User: How does a binder grip a surface where greasy isoleucines and a tryptophan lie among charged side chains? That is the problem posed by this Lrp/AsnC family transcriptional regulator from a Candidatus Bathyarchaeota archaeon, and my starting design is a helical minibinder of 94 residues.

Target: MPMAFVLINVEIGGEEEVMKNLKQIEEVKEAYLLFGVYDIIAKVEAEDRQRVEEIIIWKIRKFDKVRQTITNWVHTGFDKRKEQS

Starting binder: SAEEARVAAIERELFEHASRILRADDQAQLYRQFPGQRAKQREYFDIAVTAYRELIRYVRALGDEELPAEVREHAQDVLDSMGRIPGISEAADQ

Co-folded model of the target and the binder:
């Protein structure tokens, strides 16, 4: 399934609110607060690339505390928690 | 129904406008990380601004139609979210 890591910058003080909102989106499989220039990284996984973009545009960027998103599409990788599949 | 088809067409157009803006801004942010690539960064940001102006025009044109309030709110939400991209609203006003 197509997967992207979305780097997110948030208005100062909005980090907890955005994390709470991200948790409600089914296609957002993981999200983490970061130390560094970006505030949040979110893993978005869906049936096709258009649906991943829809989640970013329709849902993530709709949060008024979200200032910036940068989409990093996944080419390949592994997840040891899912290696049995 | 004809109304359902029109709403679907509007949603498709909003998505296509927003996608063009974000793809261009993603490229601009990539080049921003490399000091020797500021010309490319500016080039892609200008593409995002142009696409943003097109979204503004599209959403304004929808104001002339009788549409469900939900559809109008959705269109405005998309426009507002793109306007929060750093610098994009200021550049579009020029």

Reply: It has to cover the nonpolar patches without stranding charges away from water. The site spans a target helix bearing Glu53, Ile57 and Trp58, the loop after it containing Arg61, and a strand running through Thr71. Nothing here is measured in a lab: structures and outcomes alike are computed. Each mutant is compared with the running best, initially your starting design.

User: Which way does affinity move with phenylalanine in place of the binder's Glu11 and tyrosine in place of its Arg84? Glu11 grazes the target's Trp58, while Arg84 hydrogen-bonds to the target backbone at Arg61, Phe63 and Val66 and rests against Asp64.

Reply: Sharply downward, in the prediction. No reliable bound arrangement emerges. Tyrosine may fit poorly against the loop, or phenylalanine may crowd the tryptophan, but the paired swaps cannot be judged separately.

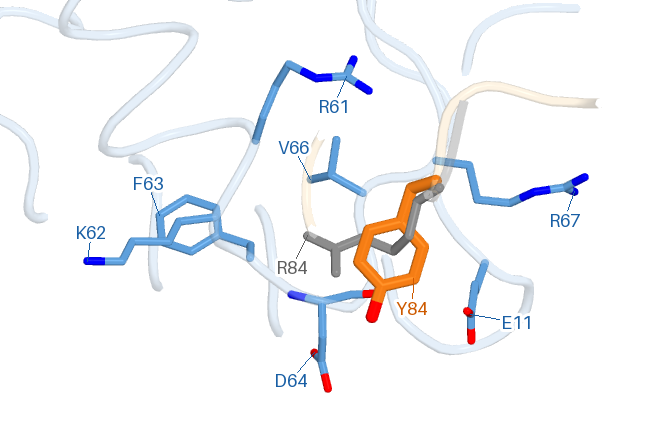
Tyrosine in place of Arg84, overlaid on the earlier pose near target Arg61, Phe63 and Val66, with the old side chain gray, the new one orange and target residues blue. Throughout, dashed lines are the polar contacts of just the one model drawn; a bond that most other predictions lack is treated as absent in the text.

User: Would proline in place of Asp26 compromise the binder's hold? The aspartate, in the binder's first helix, hydrogen-bonds to the backbone of the target's Thr71.

Reply: Yes, the predicted hold weakens greatly, and the binder finds no convincing placement. Proline cannot make that side-chain bond and lacks the backbone NH a helix needs, so both contact and shape probably suffer.

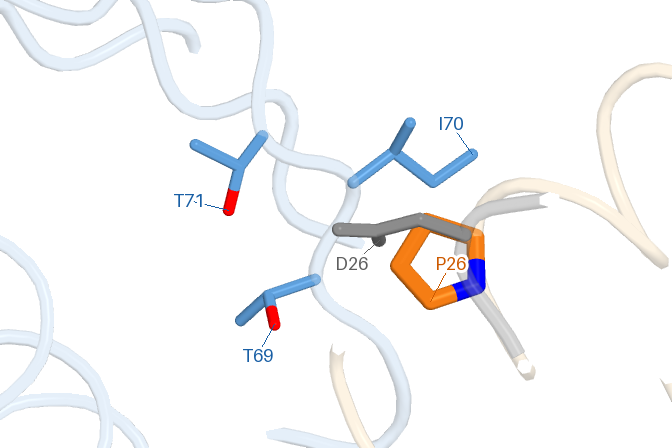
Proline in place of Asp26, overlaid on the earlier pose beside target Thr69, Ile70 and Thr71.

User: Can I order aspartate in place of Met82 without worrying about losing binding? The methionine, in the third helix, lies against the target's Arg61.

Reply: No, binding is expected to drop steeply, with the docking left uncertain. A nearby arginine might seem to invite an acid, but methionine probably supplies nonpolar packing that a short, charged side chain cannot.

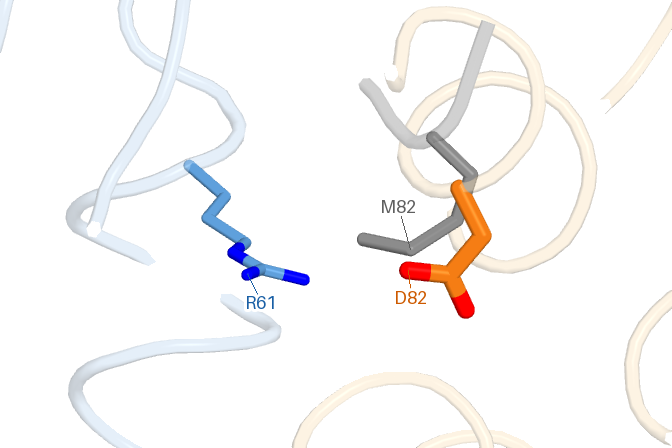
Aspartate in place of Met82, beside target Arg61.

User: Would you keep or drop a mutant with histidine in place of Leu22 and leucine in place of Ile85? Leu22 touches the target's Ile57 and Arg61, and Ile85, in a binder loop, also meets Arg61.

Reply: Drop it; predicted binding suffers badly, and no dependable complex forms. Histidine puts a polar ring against a greasy isoleucine, a plausible cause, though the altered branching at position 85 could also matter.

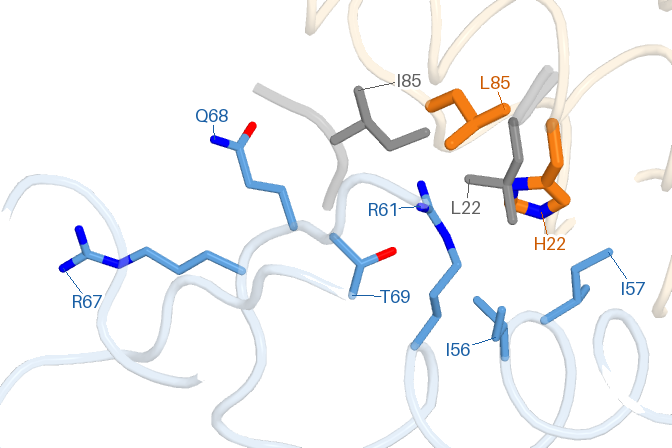
Histidine in place of Leu22 and leucine in place of Ile85, near target Ile57 and Arg61.

User: Rate glutamate in place of both Arg23 and Arg84. The binder's Arg23 forms a salt bridge with the target's Glu53, and Arg84 has those backbone bonds to the target loop.

Reply: Very harmful, by the prediction, with no trustworthy pose. Glutamate at 23 would face a like charge, and at 84 it cannot donate hydrogen bonds to backbone carbonyls. Either or both could be responsible.

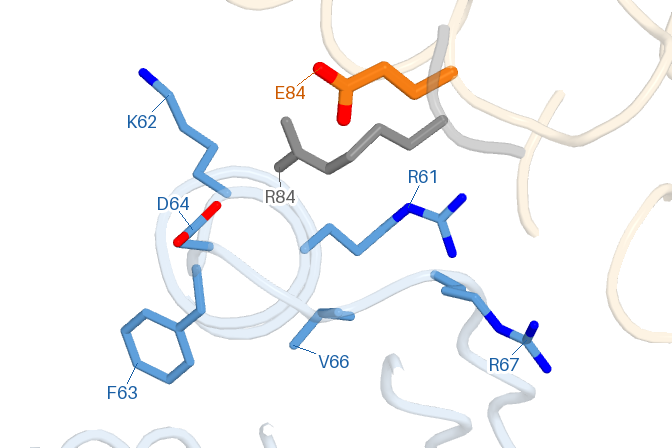
Glutamate in place of Arg84, near target Arg61, Phe63, Asp64 and Val66.

User: Where does affinity go with aspartate in place of Phe15? That first-helix ring sits against the target's Gln50, Glu53, Glu54, Ile57 and Trp58.

Reply: Far downward, as modelled, and the binder no longer settles clearly on the site. The swap removes a broad nonpolar surface and brings an acid close to target glutamates, both probably costly.

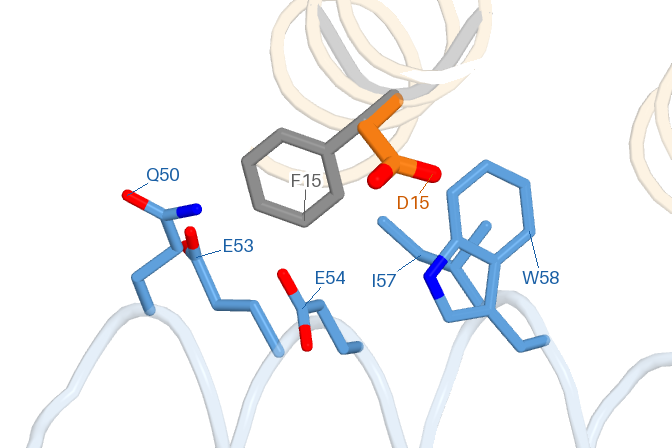
Aspartate in place of Phe15, overlaid on the earlier pose near target Glu53, Glu54, Ile57 and Trp58.

User: Would leucine in place of Ser19 loosen the hold? This first-helix serine only brushes the target's Glu53 and Ile57.

Reply: Yes, severely, in the prediction, leaving no credible docking. Such light contacts don't explain so large a loss. Perhaps the space admits only a small side chain, and leucine pushes the helices apart.

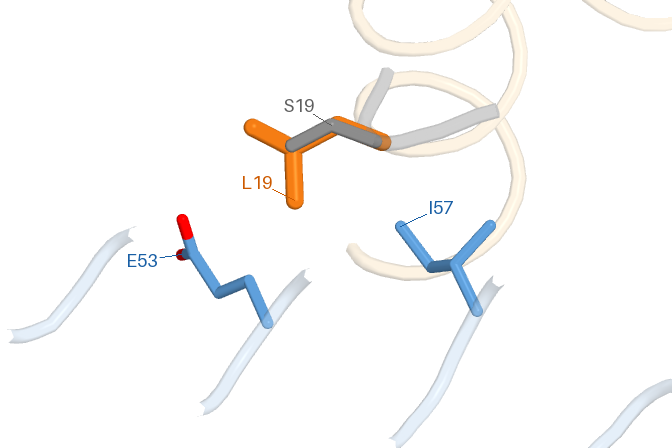
Leucine in place of Ser19, beside target Glu53 and Ile57.

User: Is it safe for binding to order arginine in place of Glu16 with alanine in place of Val78? Glu16 has no lasting target contact, and Val78, in the third helix, leans on the target's Trp58.

Reply: Yes, predicted binding improves greatly, and this becomes the running best. Arg16 makes no lasting contact either, while Ala78 still touches Trp58. Elsewhere, the binder's Leu22 trades target Arg61 for Ile56, Asp26 gains a bond to the Thr71 side chain, and Phe15 leaves Trp58. The binder's Arg23 also nears the target's like-charged Arg49. Alanine may let the helices reseat, or Arg16 may help through overall charge; neither swap is tested alone.

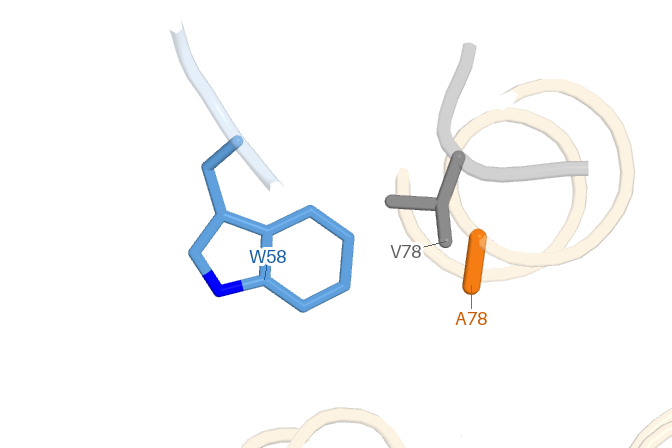
Alanine in place of Val78, beside target Trp58.

User: Keep or drop phenylalanine in place of Met82? In the running best, the methionine touches the target's Ile57 and Arg61.

Reply: Keep it; computed binding improves, making this the running best. The ring retains both partners. The binder's Leu14 and Leu30 pick up target Trp58 and Ile70 respectively, while its Gln29 and Ser81 lose contacts with target Gln68 and Ile57. A broad, rigid ring probably fills this nonpolar space better than a flexible chain.

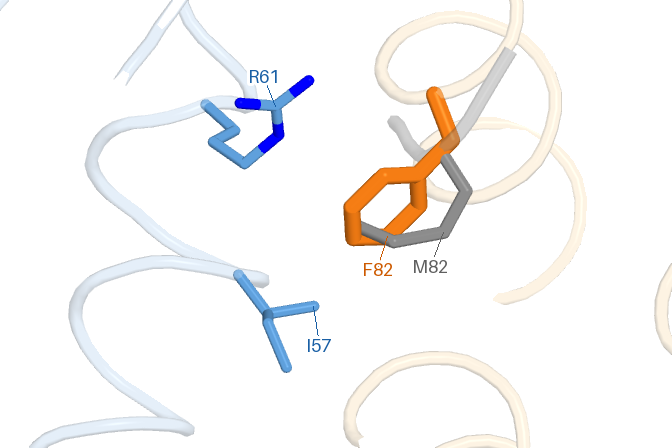
Phenylalanine in place of Met82, beside target Ile57 and Arg61.

User: How do you rate isoleucine in place of Val7, a first-helix residue with no regular target contact?

Reply: Neutral, most likely, so the running best stands. Isoleucine doesn't engage the target either, presumably being too distant. The binder's Leu30 slips off target Ile70 at no evident cost.

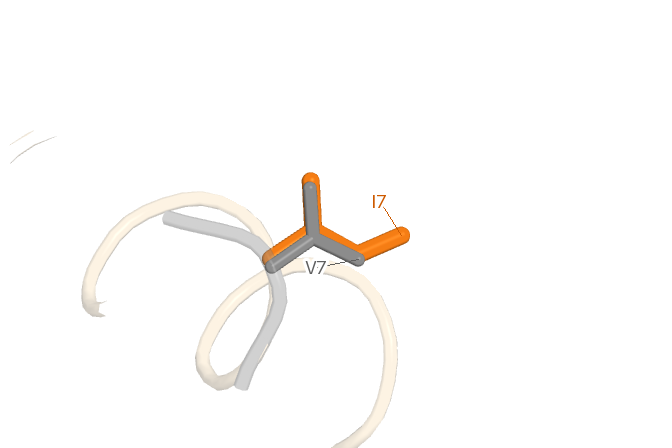
Isoleucine in place of Val7, with no target residue close enough to draw.

User: Which direction does affinity take with arginine in place of Ser89? It sits in the binder's fourth helix, without a persistent target partner.

Reply: Predicted affinity stays about where it is, and the swap isn't carried forward. The arginine finds no steady partner and probably just faces water.

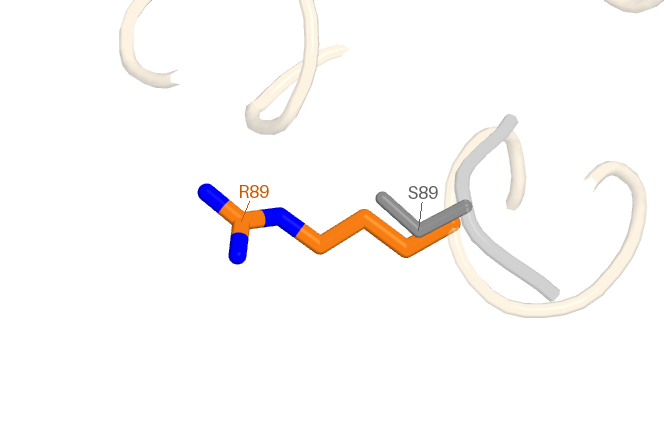
Arginine in place of Ser89, with no target residue near enough to show.

User: Would leucine in place of Phe82, which lies against the target's Ile57 and Arg61, compromise the hold?

Reply: Yes, the modelled hold weakens, so phenylalanine stays. Leucine loses Ile57 and hardly reaches Arg61. The binder's Leu22 and Leu30 also lose contacts, and gains by its Ala18, Asp25 and Gln29 don't compensate. Taken with aspartate and methionine, this suggests position 82 needs reach and breadth as well as greasiness.

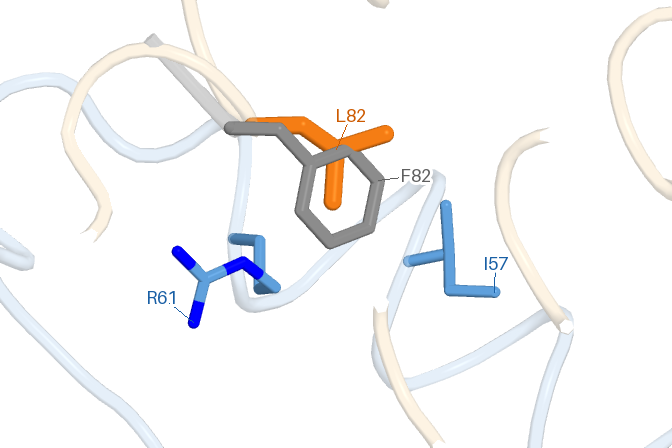
Leucine in place of Phe82, near target Ile57 and Arg61.

User: Can I order glutamine in place of Leu14 and count on keeping binding? This first-helix leucine rests on the target's Trp58.

Reply: No, expected binding falls a long way, and the pose becomes unreliable. Glutamine is similar in size, so the likely trouble is a polar amide where the indole, or the binder's own core, needs a hydrocarbon neighbor.

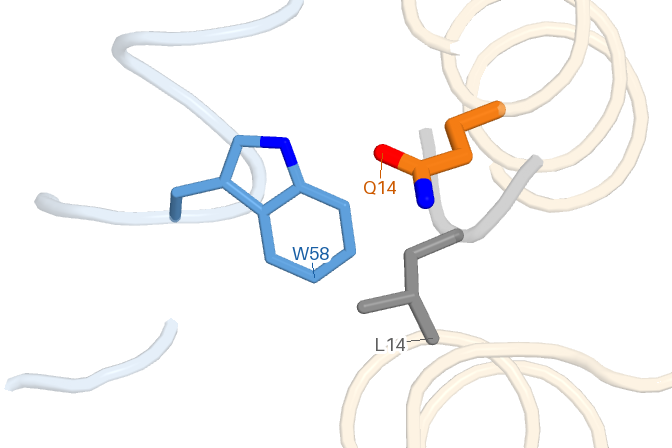
Glutamine in place of Leu14, beside target Trp58.

User: Would you keep arginine in place of Leu22 together with tyrosine in place of Arg23? Leu22 now touches the target's Glu53, Ile56 and Ile57, while Arg23 pairs with target Glu53 and sits near Arg49.

Reply: Drop it; predicted binding is far poorer. Arg22 takes over the salt bridge to Glu53, touches Ile57 and hydrogen-bonds to Thr71, but gives up Ile56. Tyr23 holds no steady contact, and the binder's Asp26 loses its packing and side-chain bond with target Thr71. The new polar links apparently cannot repay these losses, though the blame can't be divided between the swaps.

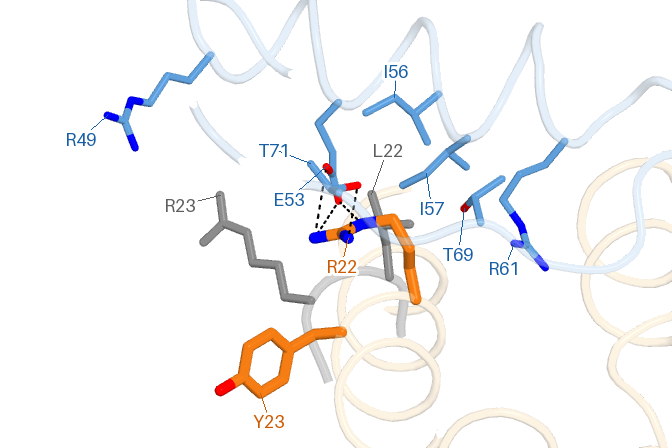
Arginine in place of Leu22 and tyrosine in place of Arg23, near target Arg49, Glu53, Ile56, Ile57 and Thr71.

User: Rate lysine in place of His74, a third-helix residue lying against the target's Trp58.

Reply: Beneficial, according to the prediction, and it becomes the running best. Lysine touches the same tryptophan, so the contacts alone don't explain the gain. Its long chain may lie well along the indole, perhaps with a cation–pi attraction.

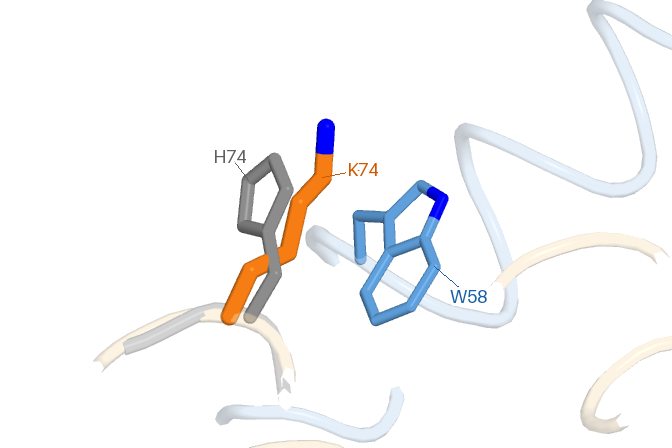
Lysine in place of His74, beside target Trp58.

User: How does affinity move with glutamine in place of Arg84? The arginine now hydrogen-bonds to the target backbone at Arg61 and Val66.

Reply: Predicted affinity stays roughly level, and Arg84 remains. Glutamine loses those bonds and only skims target Val66 and Arg67. The bonds therefore seem dispensable in this design, a further reason not to pin the earlier paired losses on position 84 alone.

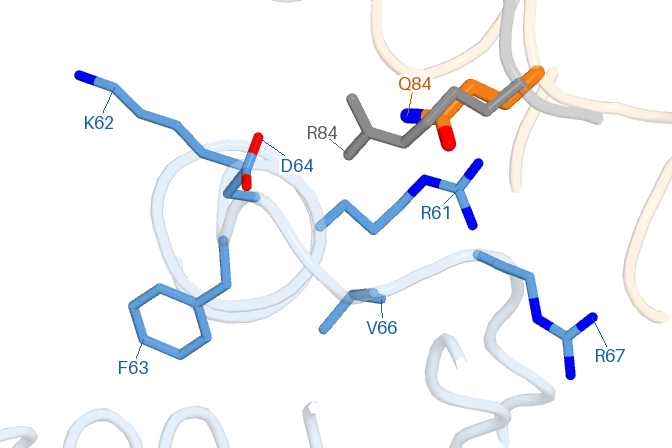
Glutamine in place of Arg84, near target Arg61, Val66 and Arg67.

User: Which design comes out best overall, and what does this target want?

Reply: The best carries arginine in place of Glu16, lysine in place of His74, alanine in place of Val78 and phenylalanine in place of Met82. Its modelled interface is confident, and its predicted binding is far better than the starting design's.

Final binder: SAEEARVAAIERELFRHASRILRADDQAQLYRQFPGQRAKQREYFDIAVTAYRELIRYVRALGDEELPAEVREKAQDALDSFGRIPGISEAADQ

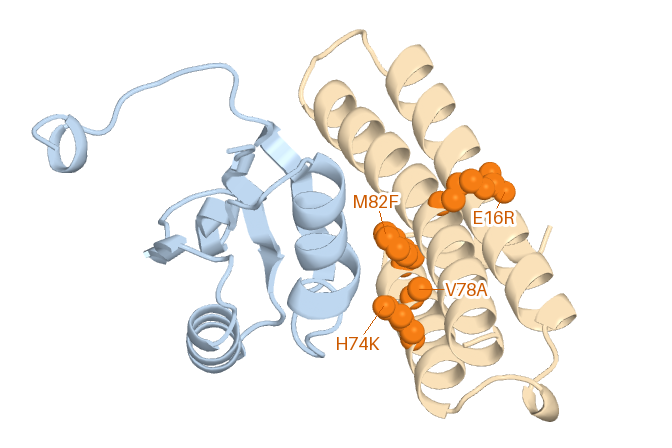
The whole final complex, with the target pale blue, the binder pale orange and side chains that differ from the start as orange spheres.

The predictions favor nonpolar cover for the target's Ile57 and Trp58. On the binder, that means leucine at 14, phenylalanine at 15, a broad ring at 82 and probably leucine at 22. Beside the tryptophan they prefer lysine at 74 and alanine at 78, the latter tested only alongside Arg16.

Among the binder's polar residues, they support a small Ser19 and probably Arg23, both bonding to target Glu53, plus Asp26 for target Thr71. Binder positions 7 and 89 tolerate the swaps tried, and 84 accepts glutamine. The predictions argue against acids at 15 or 82, a polar amide at 14, leucine at 19 or 82, and proline at 26.